The target was L-rhamnose mutarotase from Alphaproteobacteria: MGDLGLHVSGFVLRVRPGKTEEYKRRHAEIWPEMLRALRASGVVSYDIFLNEPNRMVFGHLFRRHALDPNVPEDPVIIRWRGYMADVLEMAGDQPLREPLEHVFHMEFDTGVHPDAVRDA

The starting antibody Fv had heavy (HC) and light (LC) chains, each numbered sequentially: VH: QVQLVESGGGLVKPGGSLRLSCAASGFTFSKNPMNWVRQAPGKGLEWVGRIGNKTLSYTTDHAAPVKGRFAISRDDSENTLYLQMNSLKTEDTAVYYCTTELLIITEDDIYRVAVWGQGTMVTVSS VL: DIQMTQSPSSLSASVGDRVTITCRAGQSIYPTLNWYQQKPGKAPKLLIYAADDLQSGVPSRFSGSGSGTDFTLTISSLQREDFATYYCQQGYEGRSFGGGTKVEIK

Folding the sequences together gives this model.
């Protein structure tokens, strides 16, 4: 599983009352530099799912590698966090983030594959 | 060839109505929020309103001077944006542009490109 | 609607001059700020998006900066083709424009 597999993350954020449409709009108009920062950090794919009745968004992303704690966070990500502060529930200067336990992964083989994708 | 082409402008009396169209080609229209912008002769640019894509549930937003009088709609199957203008006033006289910003993702870069039509003239006059 | 106050409304300059145009928003909007150039009879052309990102094909003499409510477009060495009207536009809530800055030949 080690360094040859994708690293998966799941988390929940909560949208402030009345801010669900603005949350969606900001992602539809996501900054190109934010996408550049995500790609540079090793993100392969990133989905966000909305449960609107409970104002919950579920993040699900894959990275090529674990985040390196010795690499400073990209300033663009810090700016995005500040930008989103008026639509997300916050814990201090960070969105209130609830990590999710990864409990299942399955992937169908698409043919000859030299290495297997593994859980993080 | 990425292109936006407005049509439907013309001369109309105060209190009248007019419907503008904007034909899109060369990009995935249905994925992009769209805007209307106007410019009165010799004056600055004025945002009129916008309409979201399907993800945004096609929500609309209008500038205060036109709110309640103008309605924005779209037909994703026809790649066409519309502006319905009712209760027209002389101050609505302008060139009307449709516009959008495309997000371009390549292996080497990620950036935005603005697309504007050539505009269609609306004259509101007695 | 977010008020966008652009200054100056016009300026006169010579080729080679450094030109600075400012835009102030009625609330914090960083980085959702575009700069447009418009020449007579033409549709506007995007120069800068997200406050400081240069549009493809725009010369490097154009630059943008800003924070919170205050934004600046700079032309480091004005060229003959830069005589035009410049507009800021916010993208935070709606897409309102500033009043414009006409850059004229001195």
């Amino acid at each position: 599983m080690g360094d040859l597999g994708l690293h998966v993350s799941g988390f929940v954020l909560r949208v402030r009352p009345g801010k669900t449409e603005e949350y969606k709009r900001r992602h539809a108009e996501i900054w190109p530099e934010m996408l550049r920062a995500l790609r540079a950090s090793g993100v392969v794919s990133y989905d966000i799912f909305l449960n609107e009745p409970n104002r919950m968004v579920f993040g699900h992303l894959f990275r090529r590698h674990a985040l390196d704690p010795n690499v400073p966070e990209d300033p663009v990500i810090i700016r995005w966090r500040g930008y989103m502060a008026d639509v997300l529930e916050m814990a201090g200067d960070q969105p209130l983030r609830e990590p999710l336990e990864h409990v299942f992964h399955m992937e169908f083989d698409t043919g000859v594959h030299p290495d297997a994708v593994r859980d993080a | 060839q990425v292109q936006l082409v407005e049509s439907g402008g013309g001369l109309v009396k105060p209190g009248g109505s007019l419907r503008l169209s904007c034909a899109a080609s060369g990009f995935t229209f249905s994925k992009n929020p769209m805007n209307w912008v106007r410019q009165a002769p010799g004056k600055g640019l004025e945002w009129v309103g916008r309409i979201g894509n399907k993800t945004l549930s096609y929500t609309t937003d209008h500038a205060a001077p036109v709110k309640g009088r103008f309605a924005i709609s779209r037909d994703d199957s026809e790649n066409t944006l519309y502006l319905q203008m009712n209760s027209l006033k002389t101050e609505d006289t302008a060139v009307y542009y449709c516009t959008t910003e495309l997000l371009i993702i390549t292996e080497d870069d990620i950036y935005r490109v603005a697309v504007w039509g050539q505009g269609t003239m609306v004259t509101v006059s007695s | 609607d977010i008020q966008m106050t652009q200054s100056p409304s016009s300026l006169s300059a010579s080729v080679g001059d450094r030109v600075t145009i400012t835009c102030r928003a009625g609330q914090s909007i960083y980085p959702t700020l575009n700069w447009y150039q418009q020449k007579p009879g033409k549709a506007p052309k995007l120069l800068i998006y997200a406050a400081d990102d240069l549009q493809s094909g725009v010369p490097s003499r154009f630059s943008g900066s800003g924070s919170g409510t205050d934004f600046t477009l700079t032309i480091s060495s004005l060229q003959r083709e830069d005589f035009a009207t410049y507009y800021c536009q916010q993208g935070y809530e709606g897409r309102s424009f500033g009043g414009g800055t006409k850059v004229e030949i001195k």

All structures and binding effects described here were predicted by a model, and experiments might show otherwise.

The first variant changed HC Leu103 to Val, HC Asp109 to Ser, HC Arg112 to Lys and LC Thr32 to His. On the target, the leucine had packed against Pro32 and Leu35, the aspartate had paired with Arg36, the arginine had hydrogen-bonded to the Glu29 and Ile30 backbone, and the threonine had touched Tyr83. The variant ranked worse than the starting design, which remained the incumbent. Histidine gained a hydrogen bond to target Trp31, but the lost salt bridge, backbone bonds and leucine packing probably outweighed it.

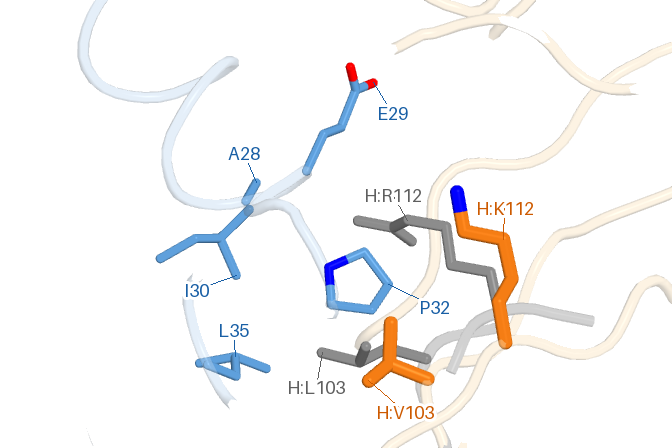
HC Arg112 to Lys and HC Leu103 to Val near target Glu29, Pro32 and Leu35, with old side chains gray, new ones orange and target residues blue. Only one of the repeated predictions is pictured each time, with dashes for its possible hydrogen bonds; some don't hold up in repeat predictions, and the text doesn't count them.

Next came HC Thr55 to Tyr, HC Ile110 to Phe and LC Tyr49 to Phe. The threonine had grazed target Lys24, the isoleucine had nestled among target Pro32, Leu35, Arg36 and Arg39, and the tyrosine had rested on that same proline. The calculation strongly disfavored this set. No reliable complex emerged, so crowding at HC position 110 was only a possible cause.

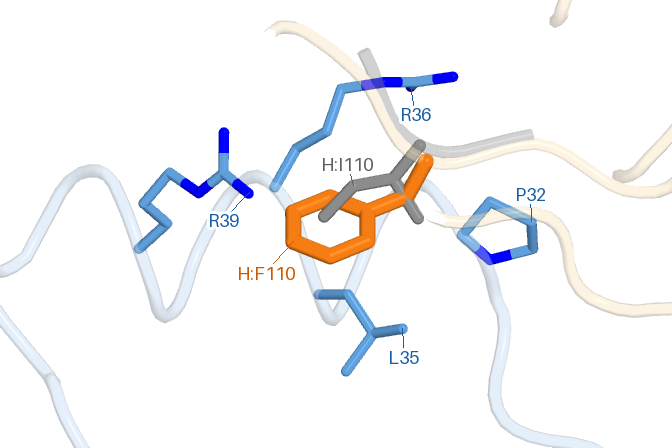
HC Ile110 to Phe beside target Pro32, Leu35, Arg36 and Arg39.

LC Pro31 to Ile altered a CDR-L1 residue lying against target Trp31. It ranked better, and the variant became the incumbent. Isoleucine touched the same tryptophan, so the contacts did not explain the gain, though removing a rigid proline may have let the loop settle differently.

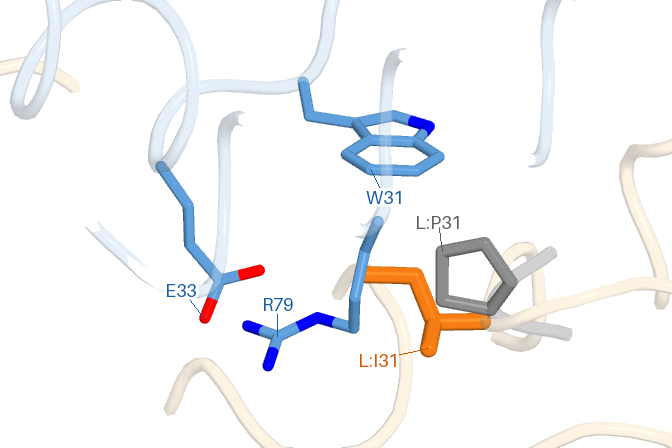
LC Pro31 to Ile near target Trp31, Glu33 and Arg79.

HC Asp109 to Glu was combined with LC Tyr30 to Arg, LC Tyr92 to Asn and LC Arg95 to Phe. In the incumbent, the aspartate only brushed target Arg36 and Arg39, the tyrosines covered target Tyr83 while hydrogen-bonding nearby, and the arginine paired with target Glu29. This variant ranked far lower. LC Arg30 reached target Trp31 and Glu33, but apparently could not offset the loss of the tyrosine contacts and the Glu29 salt bridge.

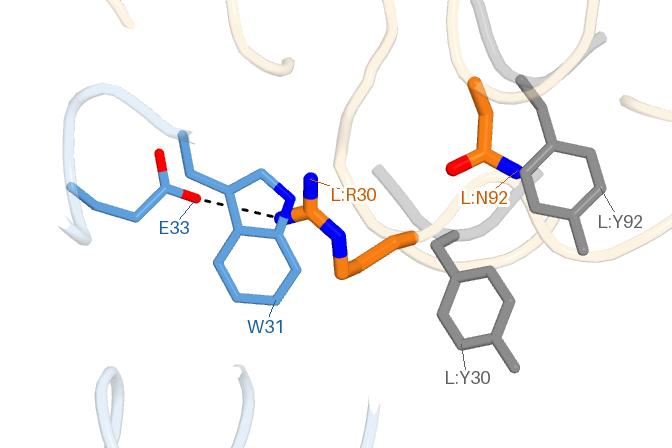
LC Tyr30 to Arg and LC Tyr92 to Asn with target Trp31 and Glu33, the old binder overlaid on the new pose.

Another variant carried HC Ile110 to Val, HC Arg112 to Tyr and LC Ile31 to Gly. These residues had contacted, respectively, the target helix from Pro32 to Arg39, the target stretch from Ala28 to Pro32, and target Trp31. It ranked far worse. Valine no longer packed against target Arg39, tyrosine lacked arginine's backbone hydrogen bonds, and glycine made no lasting contact. Any of these losses could have contributed.

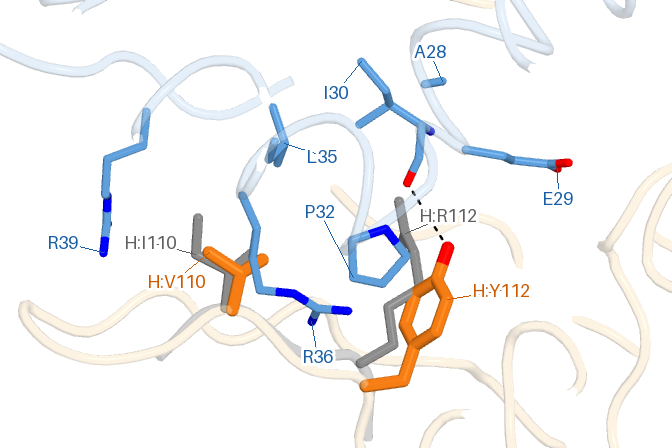
HC Ile110 to Val and HC Arg112 to Tyr near target Ile30, Pro32 and Arg39.

HC Ser57 to Gln accompanied LC Tyr30 to Thr and LC Tyr92 to Arg. The serine had skimmed target Lys24, while the tyrosines had hydrogen-bonded to the target's Gly82 backbone and Asp86, respectively. The combination was heavily disfavored by the calculation. The binder could not be placed with confidence, perhaps because both rings against target Tyr83 were gone.

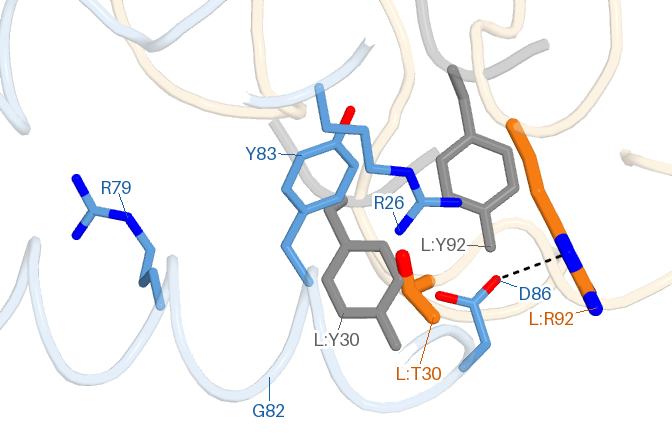
LC Tyr92 to Arg and LC Tyr30 to Thr near target Gly82, Tyr83 and Asp86.

Within CDR-H3, HC Leu103 to Ile, HC Ile110 to Val and HC Tyr111 to Ser were made together. The first two residues had shared target Leu35, and the tyrosine had lightly touched target Pro32. The result ranked much lower. No dependable structure was available to explain this, although disturbed hydrophobic packing of the loop was plausible.

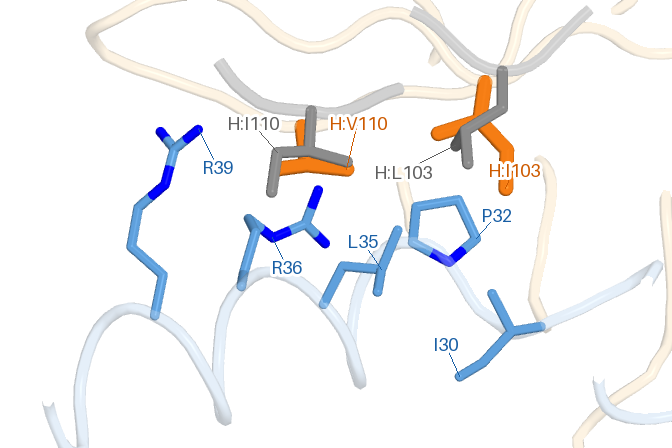
HC Ile110 to Val and HC Leu103 to Ile near target Pro32, Leu35 and Arg36.

HC Leu56 to Val shortened a CDR-H2 side chain that lay across target Lys24, Arg25 and Ala28. The change ranked worse. Valine kept the first two contacts but missed Ala28, suggesting that leucine's reach mattered in this background.

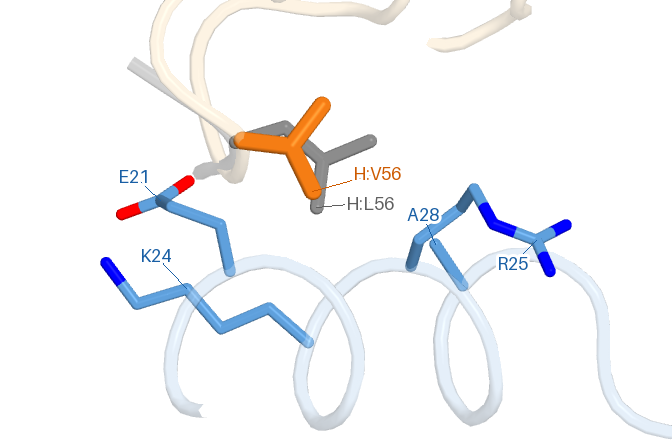
HC Leu56 to Val beside target Lys24, Arg25 and Ala28.

LC Tyr92 to Arg was then tested alone, replacing the CDR-L3 residue that packed against target Tyr83 and hydrogen-bonded to target Asp86. The calculation disfavored it. Arginine kept the packing and formed a salt bridge with Asp86, but its positive charge sat near target Arg26, which may have cancelled the benefit.

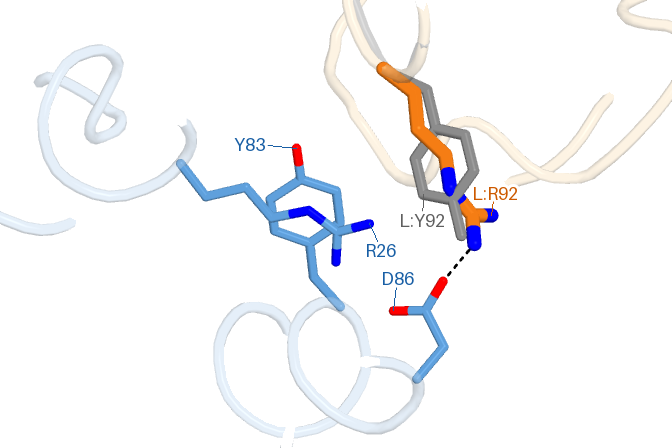
LC Tyr92 to Arg among target Arg26, Tyr83 and Asp86.

HC Gly52 to Phe added a ring at a CDR-H2 position with no stable target contact. This variant ranked lower. Phenylalanine packed against target Arg25, but HC Arg50 stopped doing so and HC Arg112 lost its bond to the target Ala28 backbone, so the ring seemed to trade contacts more than add them.

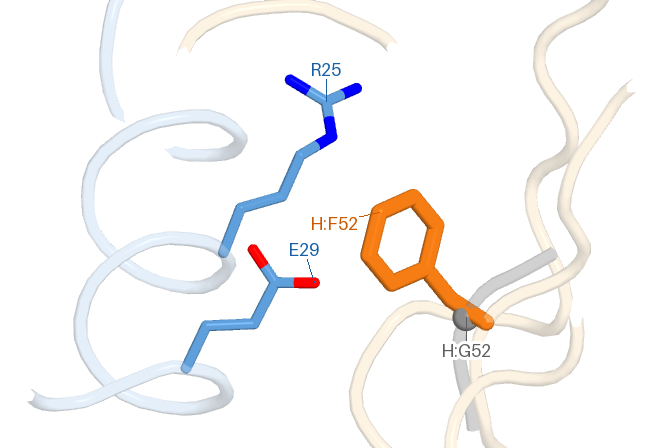
HC Gly52 to Phe near target Arg25 and Glu29.

HC Leu56 to Ile moved the branch point of the side chain resting on target Lys24, Arg25 and Ala28. It ranked worse than the incumbent. Like valine, isoleucine lost Ala28, which pointed to shape as more important here than hydrophobicity alone.

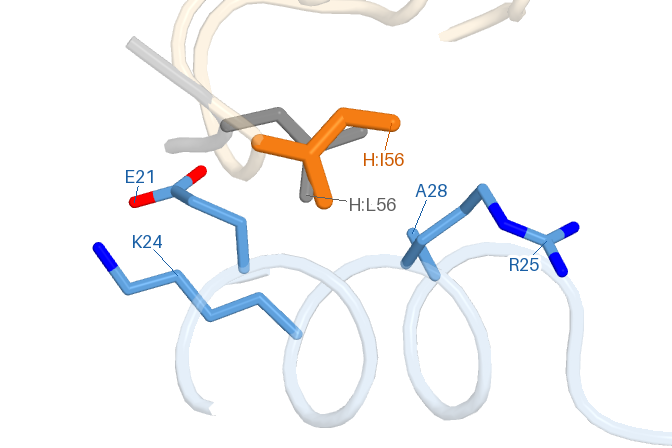
HC Leu56 to Ile beside target Lys24, Arg25 and Ala28.

LC Tyr92 to Val replaced the partner of target Tyr83 and Asp86 with a small nonpolar residue. The change was disfavored by the calculation. Valine still touched Tyr83, but its side chain could not hydrogen-bond to Asp86, a likely cost.

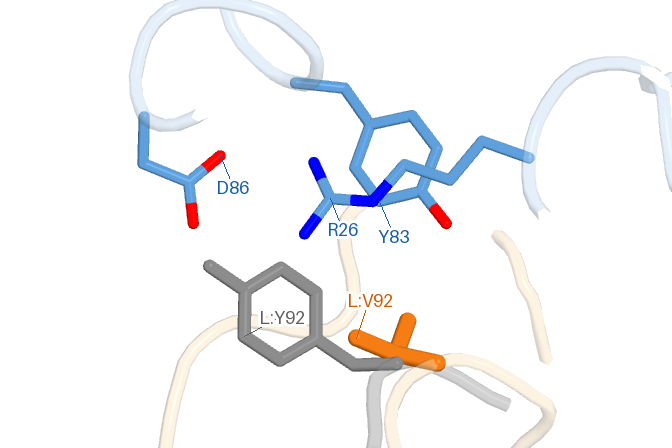
LC Tyr92 to Val among target Arg26, Tyr83 and Asp86.

HC Leu56 to Asp put an acid where leucine had met target Lys24, Arg25 and Ala28. The variant ranked lower. Aspartate packed only against Lys24 and formed no salt bridge. New contacts from HC Ser57 and HC Thr59 apparently did not make up for the lost nonpolar packing.

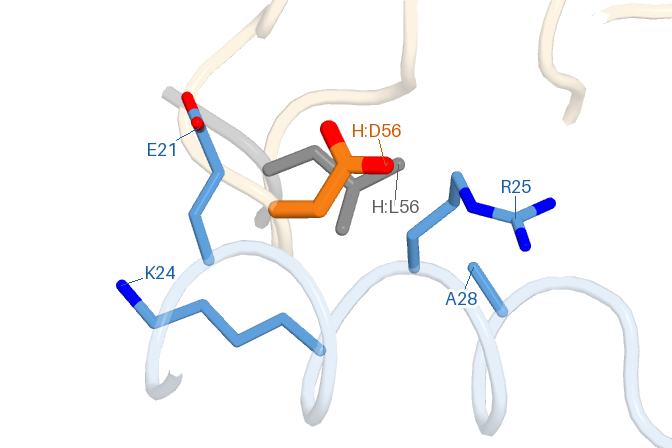
HC Leu56 to Asp near target Glu21, Lys24, Arg25 and Ala28.

HC Gly52 to Phe and HC Leu56 to Ile were then joined by LC Tyr49 to Ser. The glycine had lacked a steady partner, the leucine had covered target Lys24, Arg25 and Ala28, and the framework tyrosine had leaned on target Pro32. The calculation favored this variant, and all three changes were carried forward. Both new HC residues packed against target Arg25, while serine scarcely reached Pro32. Since each HC change had ranked worse alone, either they complemented each other or the serine helped; the contacts did not settle which.

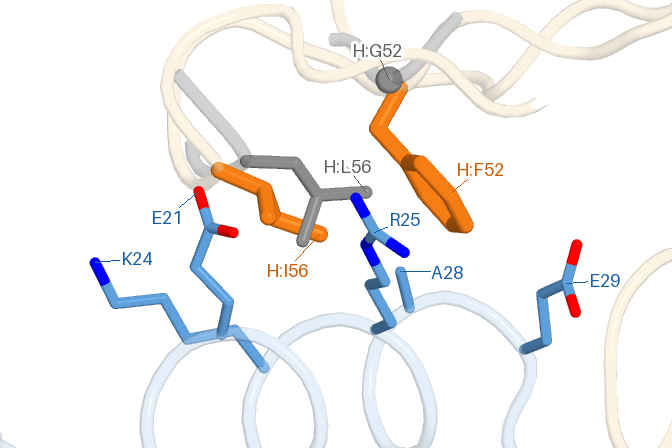
HC Leu56 to Ile and HC Gly52 to Phe near target Lys24, Arg25 and Glu29.

The next set comprised HC Asp109 to Ser, HC Ile110 to Pro, LC Tyr30 to Ile and LC Ala50 to Leu. On the target, the aspartate had grazed Arg36 and Arg39, the isoleucine had spanned Pro32 to Arg39, the tyrosine had covered Gly82 and Tyr83, and the alanine had met Trp31. This set ranked worse. Serine hydrogen-bonded to target Arg36 and leucine reached target Glu33. However, proline lost target Pro32 and Arg39, and LC Ile30 lost target Tyr83, which probably mattered more.

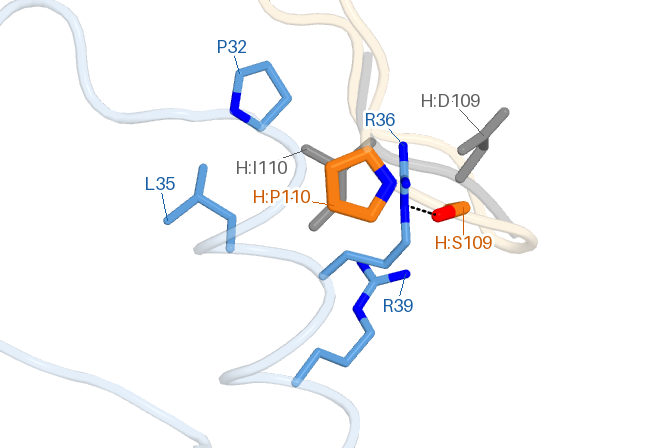
HC Ile110 to Pro and HC Asp109 to Ser beside target Pro32, Arg36 and Arg39.

HC Pro33 to Ser and HC Glu101 to Tyr came with LC Tyr30 to Val and LC Ile31 to Thr. The proline had brushed target Ala28 and Glu29, and the glutamate had no persistent contact. The tyrosine had lain on target Gly82 and Tyr83, and the isoleucine on target Trp31 and Arg79. Ranking higher, this variant became the incumbent. HC Ser33 hydrogen-bonded to target Glu29, both new LC residues touched target Arg79, and valine retained Tyr83. HC Asp109 regained its salt bridge to target Arg36, while HC Tyr101 found no steady partner. The added polar contacts may have helped, but no change was isolated.

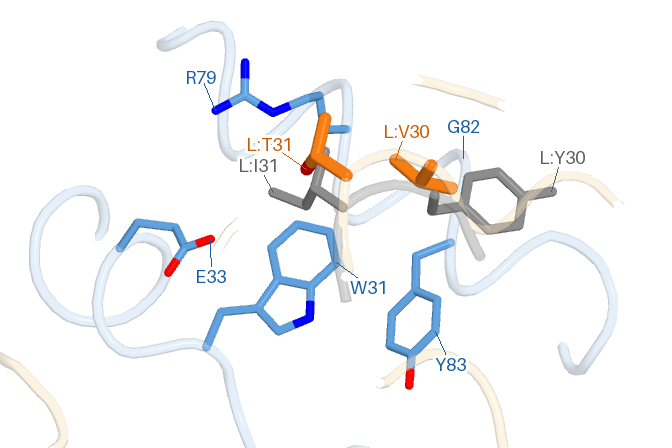
LC Tyr30 to Val and LC Ile31 to Thr near target Trp31, Arg79 and Tyr83.

LC Val30 to Ile, LC Thr32 to Ser and LC Tyr92 to Ala altered residues surrounding target Tyr83, which had also touched target Arg79, Trp31 and Asp86, respectively. The calculation disfavored the combination. Isoleucine preserved valine's contacts, but serine and alanine only skimmed the target, so their lost packing and the missing tyrosine hydrogen bonds were the likelier causes.

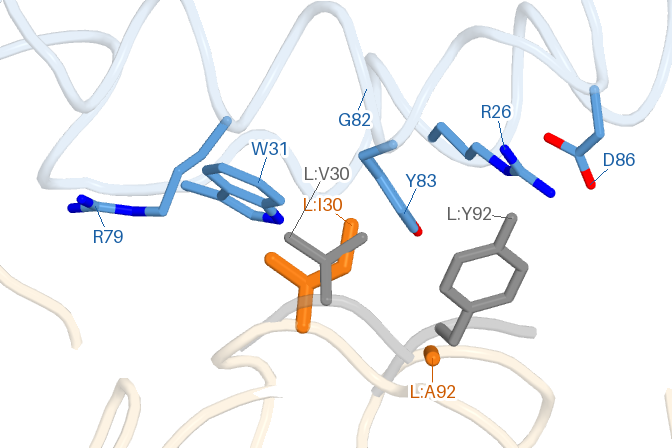
LC Val30 to Ile and LC Tyr92 to Ala near target Arg79, Tyr83 and Asp86.

The best design overall carried HC Pro33 to Ser, Gly52 to Phe, Leu56 to Ile and Glu101 to Tyr, with LC Tyr30 to Val, Pro31 to Thr and Tyr49 to Ser. It ranked far better than the start, and its interface was predicted with confidence. Its sequence was: VH: QVQLVESGGGLVKPGGSLRLSCAASGFTFSKNSMNWVRQAPGKGLEWVGRIFNKTISYTTDHAAPVKGRFAISRDDSENTLYLQMNSLKTEDTAVYYCTTYLLIITEDDIYRVAVWGQGTMVTVSS VL: DIQMTQSPSSLSASVGDRVTITCRAGQSIVTTLNWYQQKPGKAPKLLISAADDLQSGVPSRFSGSGSGTDFTLTISSLQREDFATYYCQQGYEGRSFGGGTKVEIK

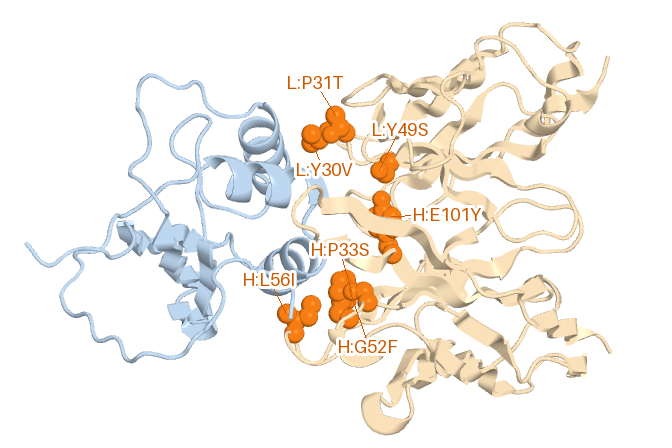
The final complex, with the target pale blue, the binder pale orange and side chains differing from the start as orange spheres.

Taken together, the predictions favored aliphatic packing by HC Leu103 and HC Ile110 on the target helix around Leu35, with acidic HC Asp109 and LC Asp53 pairing with target Arg36. Around target Glu29 they favored hydrogen-bond donors and positive charge, supplied by HC Ser33, HC Arg50 and LC Arg95, while HC Arg112 bonded to the adjacent backbone. Target Tyr83 was best served by packing from LC Val30, Thr32 and Tyr92, the last also bonding to target Asp86. Target Lys24 and Arg25 suited nonpolar partners, although HC Phe52 and Ile56 were favored only together and alongside LC Ser49.

Single changes argued against arginine or valine at LC position 92 and against valine or aspartate at HC position 56. Less directly, the combined variants argued against replacing HC Leu103, Ile110 or Arg112, since every variant that did so ranked lower.